Reviewing a helical minibinder for a Hymenobacter DUF2489 protein

This site asks a binder to satisfy charged and oily groups at close quarters. On the target, a DUF2489 domain-containing protein from Hymenobacter, an arginine and neighbouring glutamates lie among hydrophobic side chains and a loop with exposed backbone. Covering such a surface displaces water, so buried polar groups need new partners. All structures and binding effects here are computed estimates that await experimental confirmation.

Target sequence: MAKNPPKAVGLLQQFLSIARSILTNQVDLPSGILRLDATLYWLAQHDIKPLTDDEWELVEAYHAQIINFPLGEERLAWEPSALQKVSEELEQLNNLYRPQLLTLLNRVVNEQVL

Starting 65-residue binder: SDKERLAALEELRKEKMKLYPQAAKVILKKAGVEEGSEEGEKLEDKIFKLRVEAMETEDEIAALS

The predicted pose of the binder on its target:
Amino acid sequence: MAKNPPKAVGLLQQFLSIARSILTNQVDLPSGILRLDATLYWLAQHDIKPLTDDEWELVEAYHAQIINFPLGEERLAWEPSALQKVSEELEQLNNLYRPQLLTLLNRVVNEQVL
Amino acid sequence: SDKERLAALEELRKEKMKLYPQAAKVILKKAGVEEGSEEGEKLEDKIFKLRVEAMETEDEIAALS
């Protein structure tokens, strides 16, 4: 009876699951936004935009700032002293962006946009 | 079979362990390249591609686990 969801529906479910994981601290903010951004890219291919233009710009601005940092398990490949310096910079970025990013994630999860 | 599933999991874990150091190396290489250059954009695309591949590998591991 149940069929595989259409690709677009599965992507939206994935997007919401990632958003909830960030909000509940099951995944760190940079790693979660990387996965969320990849999912947003694919959702755009289906002409689905769960974020407003301003919210999307915020996600892209954060992504552009963090792409140059080793994230998650990538960190294991870096020298400890170099990693310490960039980790301090990343934490400052996270403190700057976290309130706005959590606000948009809460809106999306609570409104279950498209 | 369980034997085939376990072998697939081991291969996927090996693949995952290779992707993170590769992405880390590309990040370091990009740090030495001029911002906004064509080479910088190619390296950024490579970082993104490696991260997507790692995400897909993690998803396959979860599905088989």
């Amino acid at each position: 009876m149940a069929k595989n969801p259409p690709k677009a529906v599965g992507l939206l479910q994935q997007f919401l699951s990632i958003a909830r994981s960030i909000l509940t601290n099951q995944v760190d903010l940079p790693s979660g936004i990387l996965r969320l951004d990849a999912t947003l890219y694919w959702l755009a291919q289906h002409d689905i935009k769960p974020l407003t233009d301003d919210e999307w710009e915020l996600v892209e601005a954060y992504h552009a700032q963090i792409i140059n940092f080793p994230l998650g398990e990538e960190r294991l490949a870096w020298e400890p002293s170099a990693l310490q310096k960039v980790s301090e910079e990343l934490e400052q970025l996270n403190n700057l962006y976290r309130p706005q990013l959590l606000t948009l994630l809460n809106r999306v999860v609570n409104e279950q946009v498209l | 079979s369980d034997k085939e599933r376990l072998a697939a999991l081991e291969e996927l874990r090996k693949e995952k362990m290779k992707l993170y150091p590769q992405a880390a190396k590309v990040i370091l290489k990009k740090a030495g390249v001029e911002e906004g250059s064509e080479e910088g954009e190619k390296l950024e695309d490579k970082i993104f591609k490696l991260r997507v591949e790692a995400m897909e590998t993690e998803d396959e591991i979860a599905a088989l686990s």

The starting design, our first baseline, uses two helices. On the first, Tyr20 lies against target Glu73 and Glu74, Ala23 and Ala24 meet Glu74, Ile27 covers Asn68, Phe69 and Trp78, Leu28 touches Trp78, and Lys30 hydrogen-bonds to Asn68. On the second, Glu44 rests on target Ile67, Arg51 reaches the loop backbone and Glu74, Met55 covers Leu34 and Arg35, and Glu58 and Asp59 form salt bridges with Arg35.

In trial 1, I27A+R51K is predicted to weaken binding. Binder Ala27 loses the isoleucine's contacts with target Asn68, Phe69 and Trp78. Lys51 keeps the arginine's salt bridge to target Glu74 and its hydrogen bonds to the Ile67 and Phe69 backbone, but leaves Leu34. Binder Phe48 and Val52 gain contacts while Ala23, Ala24 and Leu28 lose theirs. The lost hydrophobic cover at 27 is a plausible cost.

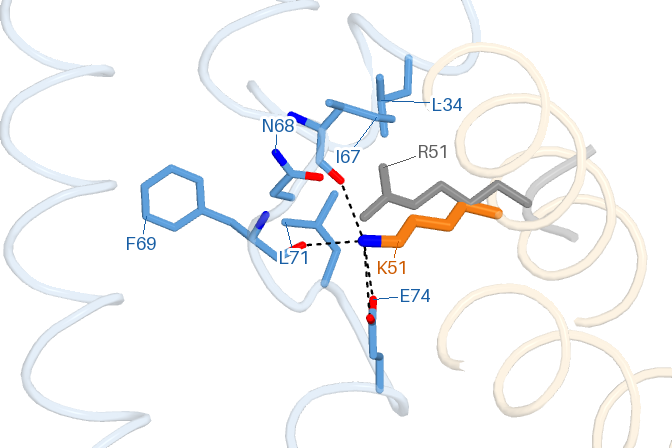
R51K near target Leu34, Ile67, Phe69 and Glu74, with the old side chain gray, the new one orange and target residues blue. In every panel, a dashed line is a polar contact in that particular model; the text goes by what most predictions agree on, which may be fewer bonds.

For trial 2, our calculations indicate that K3Q+I27K strongly disfavors complex formation. No reliable binding arrangement emerges. Binder Lys3 has no steady contact to lose, so suspicion falls on Lys27, which would bring a charge to the hydrophobic patch at target Phe69 and Trp78.

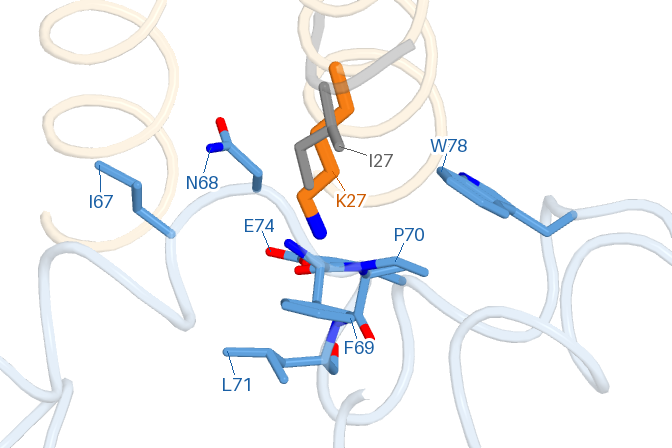
I27K overlaid on the baseline pose, near target Asn68, Phe69 and Trp78.

With K30H+R51W in trial 3, predicted affinity falls steeply. The binder's placement becomes uncertain. Histidine at 30 may be too short to reach target Asn68, and tryptophan at 51 puts a bulky neutral ring where a positive charge pairs with target Glu74.

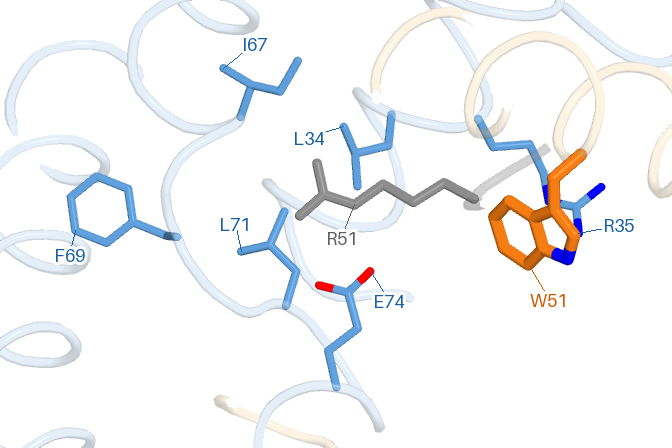
R51W overlaid on the baseline pose, near target Leu34, Ile67, Phe69 and Glu74.

Against Y20F+I47F, trial 4, the baseline is expected to be much the better binder. The variant has no dependable pose. Binder position 20 loses its hydroxyl beside target Glu73 and Glu74, while position 47, which only grazes target Ile67, gains a ring that may not fit. Either could be responsible.

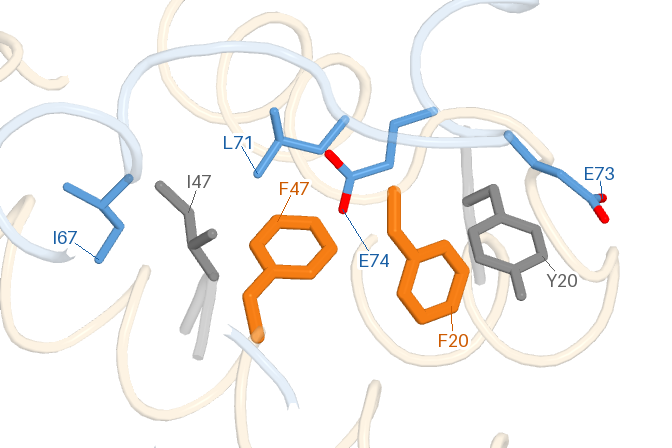
Y20F+I47F overlaid on the baseline pose, near target Ile67, Glu73 and Glu74.

Trial 5, A24V+K30Q, is predicted to weaken binding greatly. The complex cannot be modelled with confidence. A branched valine may crowd target Glu74 where binder Ala24 sits, and glutamine, although able to hydrogen-bond, may not reproduce the link from binder Lys30 to target Asn68.

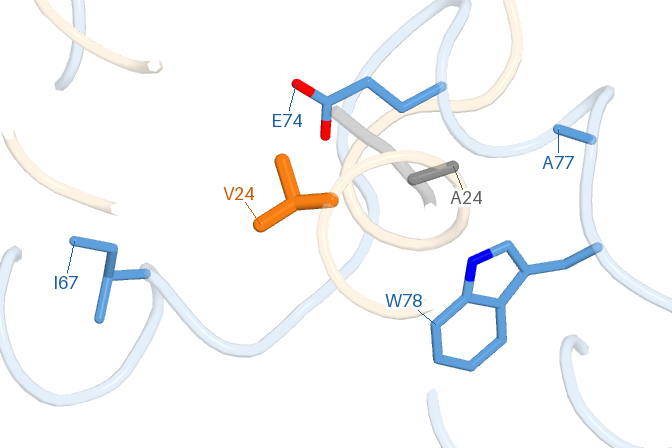
A24V overlaid on the baseline pose, near target Glu74, Ala77 and Trp78.

In trial 6, the calculations indicate that Y20H+I27P heavily disfavors the complex. No trustworthy pose results. Proline lacks the backbone hydrogen a helix needs, so it probably distorts the binder opposite target Phe69 and Trp78. Histidine also offers target Glu73 and Glu74 a smaller ring than Tyr20 does.

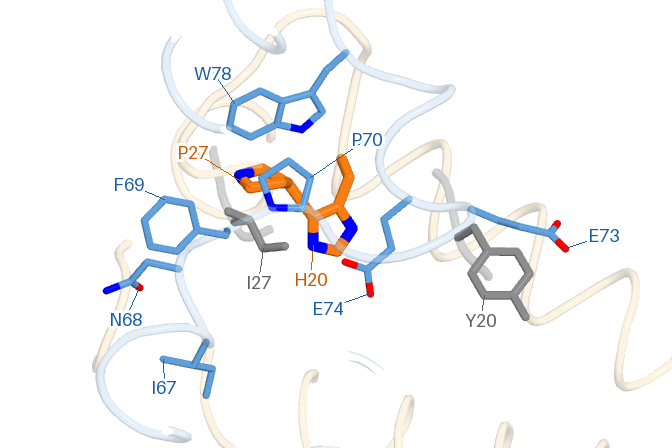
Y20H+I27P overlaid on the baseline pose, near target Asn68, Phe69, Glu73, Glu74 and Trp78.

Where P21L+K30I is made, in trial 7, computed affinity slips. The binder adopts a different pose. Its Leu21 loses the proline's faint touch on target Ala77, and Ile30 lies against target Trp78 instead of hydrogen-bonding to Asn68. Losing that polar link may free the helix to move, though removing a proline could also reshape it.

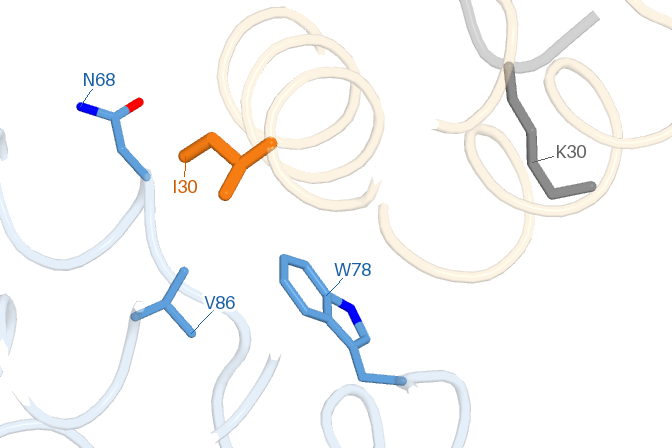
K30I near target Asn68, Trp78 and Val86, with the old binder overlaid on the new pose.

With R51K+A63E, trial 8, the baseline is expected to be outperformed as a binder. Lys51 retains the salt bridge to target Glu74 and the hydrogen bond to the Phe69 backbone, and now packs against Ile67 rather than Leu34. Binder Phe48 settles onto target Leu34 and Ile67, and Pro21 onto Ala77, while Ala23, Ala24 and Leu28 lose contacts. Position 63 has no steady contact before or after.

The slimmer lysine may let the second helix seat differently, since Phe48 makes the same gains in trial 1. That comparison also points to I27A as the earlier liability, although a contribution from A63E cannot be excluded. Both replacements enter the baseline.

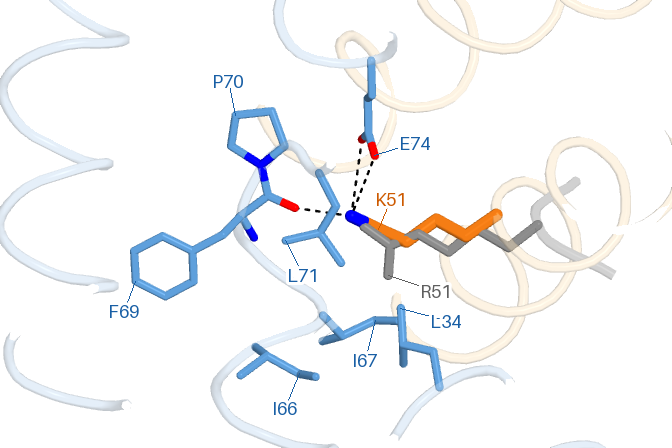
R51K near target Leu34, Ile67, Phe69 and Glu74.

In trial 9, Y20M+A23P is predicted to weaken binding sharply. The model finds no convincing placement. Methionine removes the binder's aromatic ring from target Glu73 and Glu74, and proline at 23, where alanine just brushes Glu74, probably disturbs the first helix.

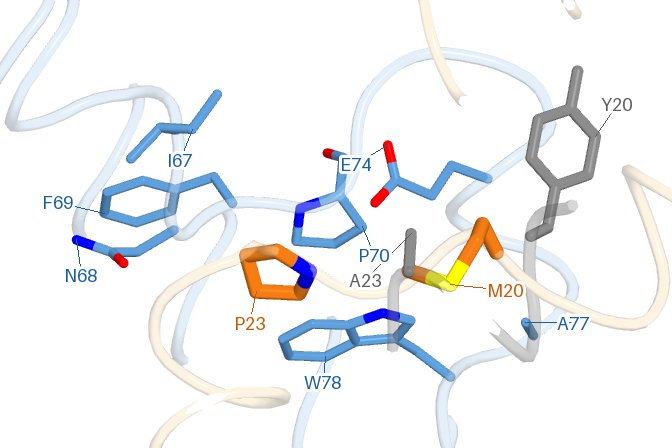
Y20M+A23P overlaid on the baseline pose, near target Pro70, Glu74, Ala77 and Trp78.

For trial 10, our calculations indicate that D2E+A23I favors complex formation. Binder Ile23 turns the alanine's glancing touch into packing against target Glu74, presumably along the nonpolar stem of that side chain. Binder Tyr20 gains a hydrogen bond to target Glu73 and Lys51 packs on Glu74, while Pro21 leaves Ala77. Position 2 stays off the interface, making A23I the likelier contributor. The pair is carried forward.

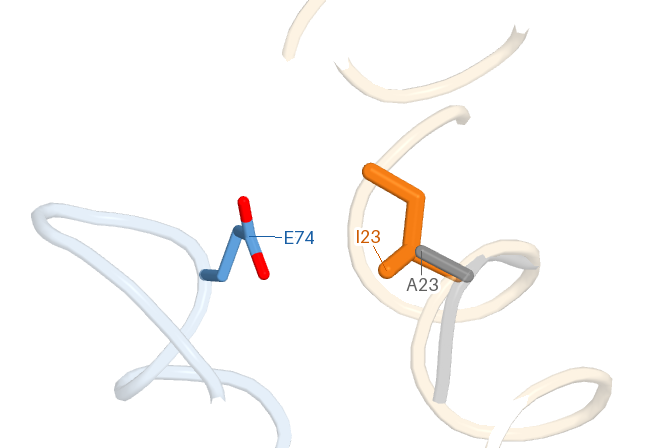
A23I beside target Glu74.

Under I23Q+E44M, trial 11, predicted affinity drops steeply. There is no credible pose to inspect. Glutamine puts a flexible polar group where binder Ile23 covers target Glu74. Methionine at 44 would seem to suit target Ile67, which Glu44 touches, but its own effect cannot be separated.

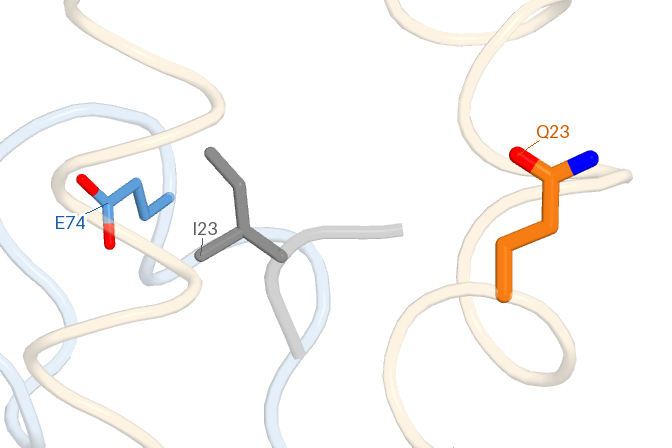
I23Q overlaid on the baseline pose, beside target Glu74.

If D45K+I47A is made, as in trial 12, the baseline is expected to be overtaken. Binder Ala47 still contacts target Ile67 despite its smaller size, and position 45 has no steady contact with either charge. Binder Met55 gains target Ser31, while a Lys51 hydrogen bond to the Ile67 backbone, which comes and goes between models, is lost. Less bulk at 47 may let the helix settle, but the contacts do not clearly explain the gain. Both replacements join the baseline.

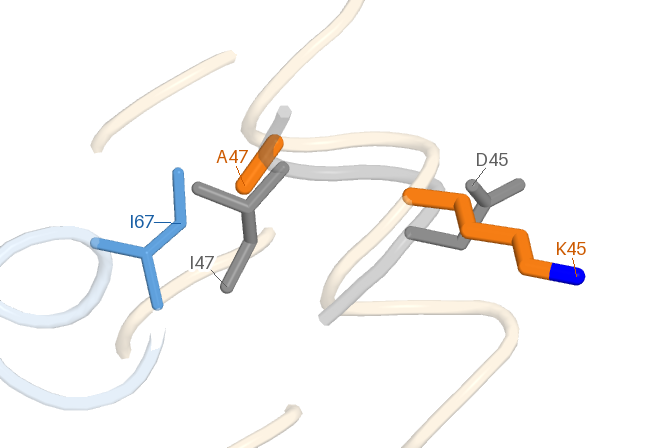
D45K+I47A, with target Ile67 drawn.

Trial 13, A47D+F48L, is predicted to weaken binding severely. No well-defined complex emerges. Aspartate at 47 would press a charge against hydrophobic target Ile67. Leucine at 48 shrinks a binder ring that by now spans target Leu34, Asp37, Ala38, His63 and Ile67.

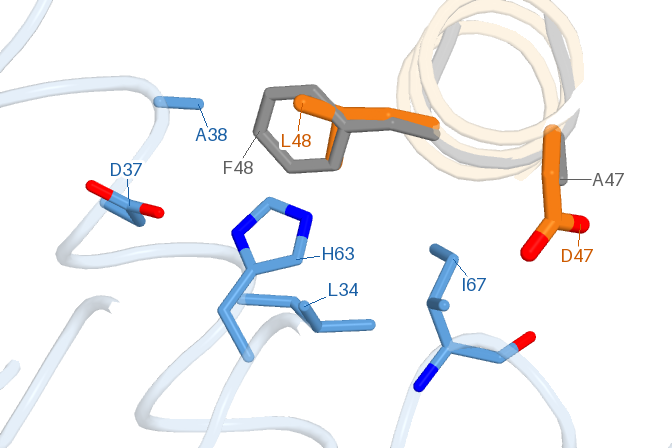
A47D+F48L overlaid on the baseline pose, near target Leu34, Asp37, Ala38, His63 and Ile67.

In trial 14, the calculations indicate that A47L+F48L strongly disfavors the complex. The pose shifts and neither leucine holds a steady contact. Binder Glu44, Val52 and Met55 also lose target Ile67, Ala38 and Ser31, respectively. Charge at 47 therefore cannot be the common explanation for this trial and the previous one. Loss of the Phe48 ring could be, but so could outgrowing alanine at 47.

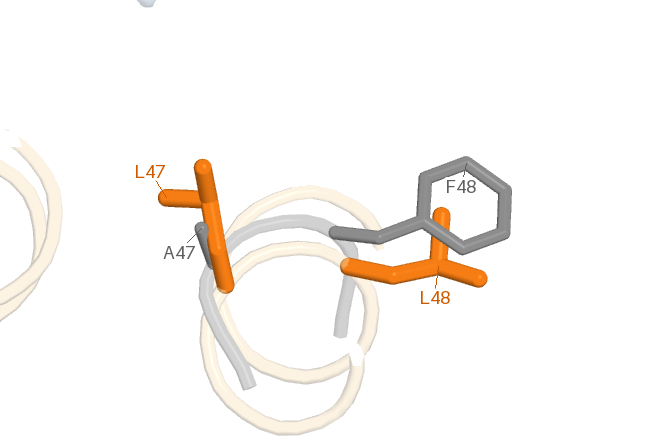
A47L+F48L with the old binder overlaid on the new pose, and no target residue near enough to draw.

With A47F+K51N in trial 15, computed affinity falls a long way. The binder has no reliable placement. Asparagine is shorter than Lys51 and neutral, so it cannot keep the salt bridge to target Glu74 and may miss the Phe69 backbone. Phenylalanine at 47 may crowd target Ile67, as suspected in trial 4.

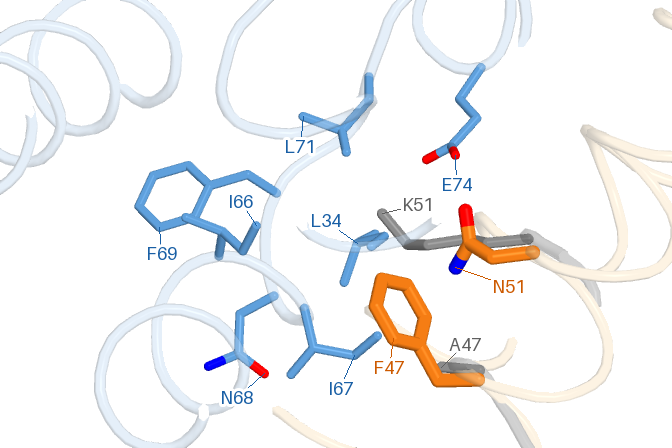
A47F+K51N overlaid on the baseline pose, near target Leu34, Ile67, Phe69 and Glu74.

Set against I27R+D59A, trial 16, the baseline is expected to bind far better. Binder Arg27 keeps target Trp78 but loses Asn68, and Ala59 only grazes target Arg35 where aspartate forms a salt bridge. The pose shifts, breaking the hydrogen bond from binder Tyr20 to target Glu73 and drawing Ala47 and Lys51 out of their packing with Ile67. New contacts from binder Lys16, Lys51 and Val52 apparently do not compensate.

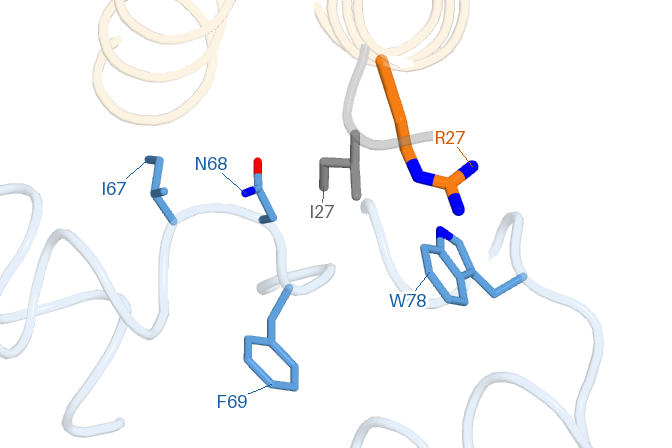
I27R near target Ile67, Asn68, Phe69 and Trp78.

In trial 17, Y20K+D59W is predicted to weaken binding greatly. The pose is left unresolved. Lysine at 20 might seem a match for target Glu73 and Glu74, but it gives up the tyrosine's ring and hydroxyl. Tryptophan at 59 removes a salt bridge to target Arg35, so the cause is ambiguous.

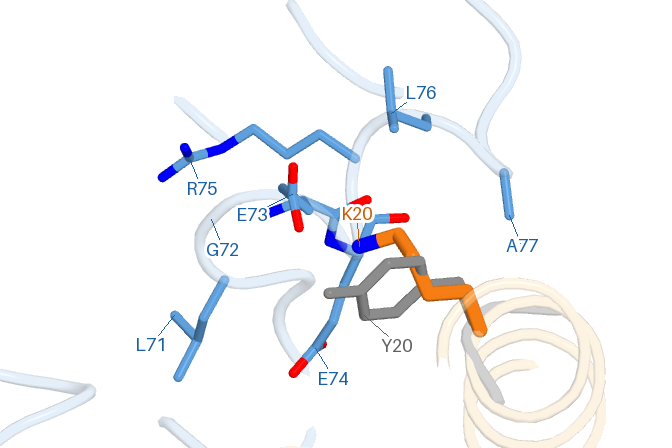
Y20K overlaid on the baseline pose, near target Leu71, Glu73 and Glu74.

For trial 18, our calculations indicate that M17K+F48W disfavors complex formation. Binder Trp48 keeps target Leu34, Ala38, His63 and Ile67 but loses Asp37, and binder Val52 comes away from Ala38. The larger ring seems to be accommodated, though less neatly. Lys17 also gives up the methionine's light touch on target Leu76.

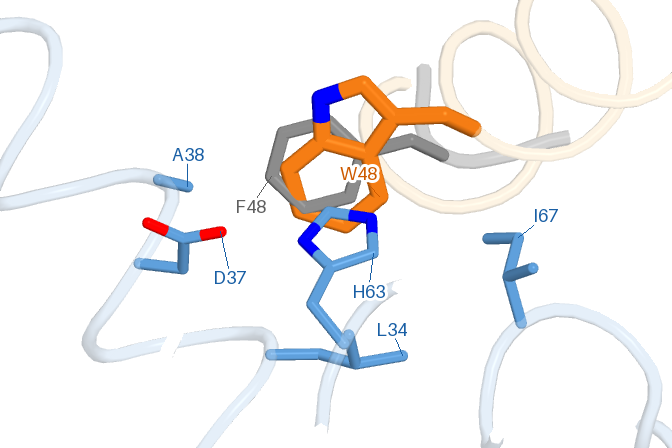
F48W near target Leu34, Asp37, Ala38, His63 and Ile67.

Where K16M+K51W is made, in trial 19, predicted affinity drops sharply. No dependable complex is modelled. Both replacements remove a binder charge that pairs with the target, Lys16 with Glu73 and Lys51 with Glu74. As in trial 3, tryptophan may also be too bulky beside the loop backbone.

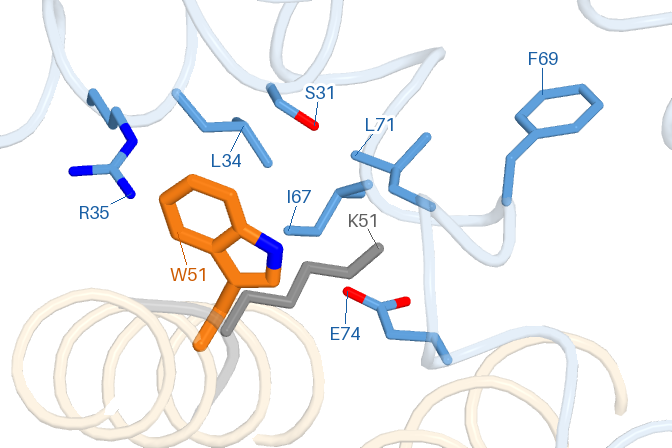
K51W overlaid on the baseline pose, near target Leu34, Ile67, Phe69 and Glu74.

The best design overall is the baseline from trial 12, carrying D2E+A23I+D45K+I47A+R51K+A63E. It is predicted to bind far better than the starting design, with a confidently modelled interface.

Final binder sequence: SEKERLAALEELRKEKMKLYPQIAKVILKKAGVEEGSEEGEKLEKKAFKLKVEAMETEDEIAELS

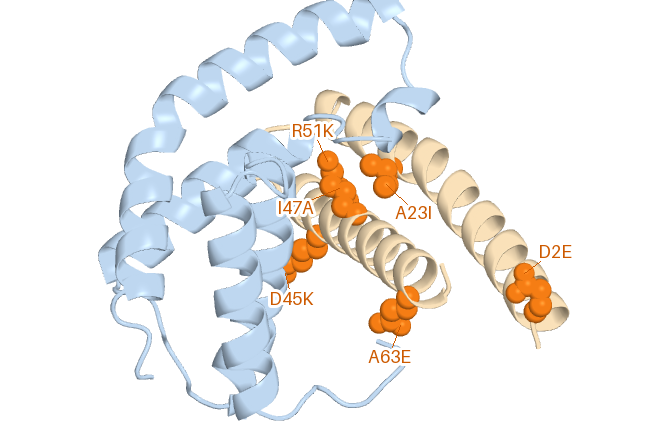
The whole final complex, with the target pale blue, the binder pale orange and side chains that differ from the start as orange spheres.

Every trial pairs two replacements, so preferences at single positions remain inferences. Around the target's acidic pair, the predictions favor positive charge supported by packing. Binder Lys51 bridges to Glu74 and hydrogen-bonds to the Phe69 backbone, Lys16 pairs with Glu73, Tyr20 supplies a ring and a hydrogen bond, and hydrophobic Ile23 covers Glu74. Further along the first helix, they favor a branched hydrophobic residue at 27 against target Asn68 and Trp78, with Lys30 bonding to Asn68.

On the second helix, the predictions favor small Ala47 against target Ile67, next to aromatic Phe48 spanning the patch from Leu34 to Ile67. Binder Glu44, Val52 and Met55 extend the packing, and acidic Glu58 and Asp59 meet target Arg35. Glu58 also lies near the like-charged target Glu73, a possible cost that is untested. Binder positions 2, 45 and 63 make no steady contact, and their contribution is unknown.

The predictions argue against prolines at 23 or 27, a charged or very small residue at 27, bulk or charge at 47, and a neutral residue at 51. They also favor keeping Tyr20, Lys30, Phe48 and Asp59, since every variant that replaces one of them is predicted to bind less well.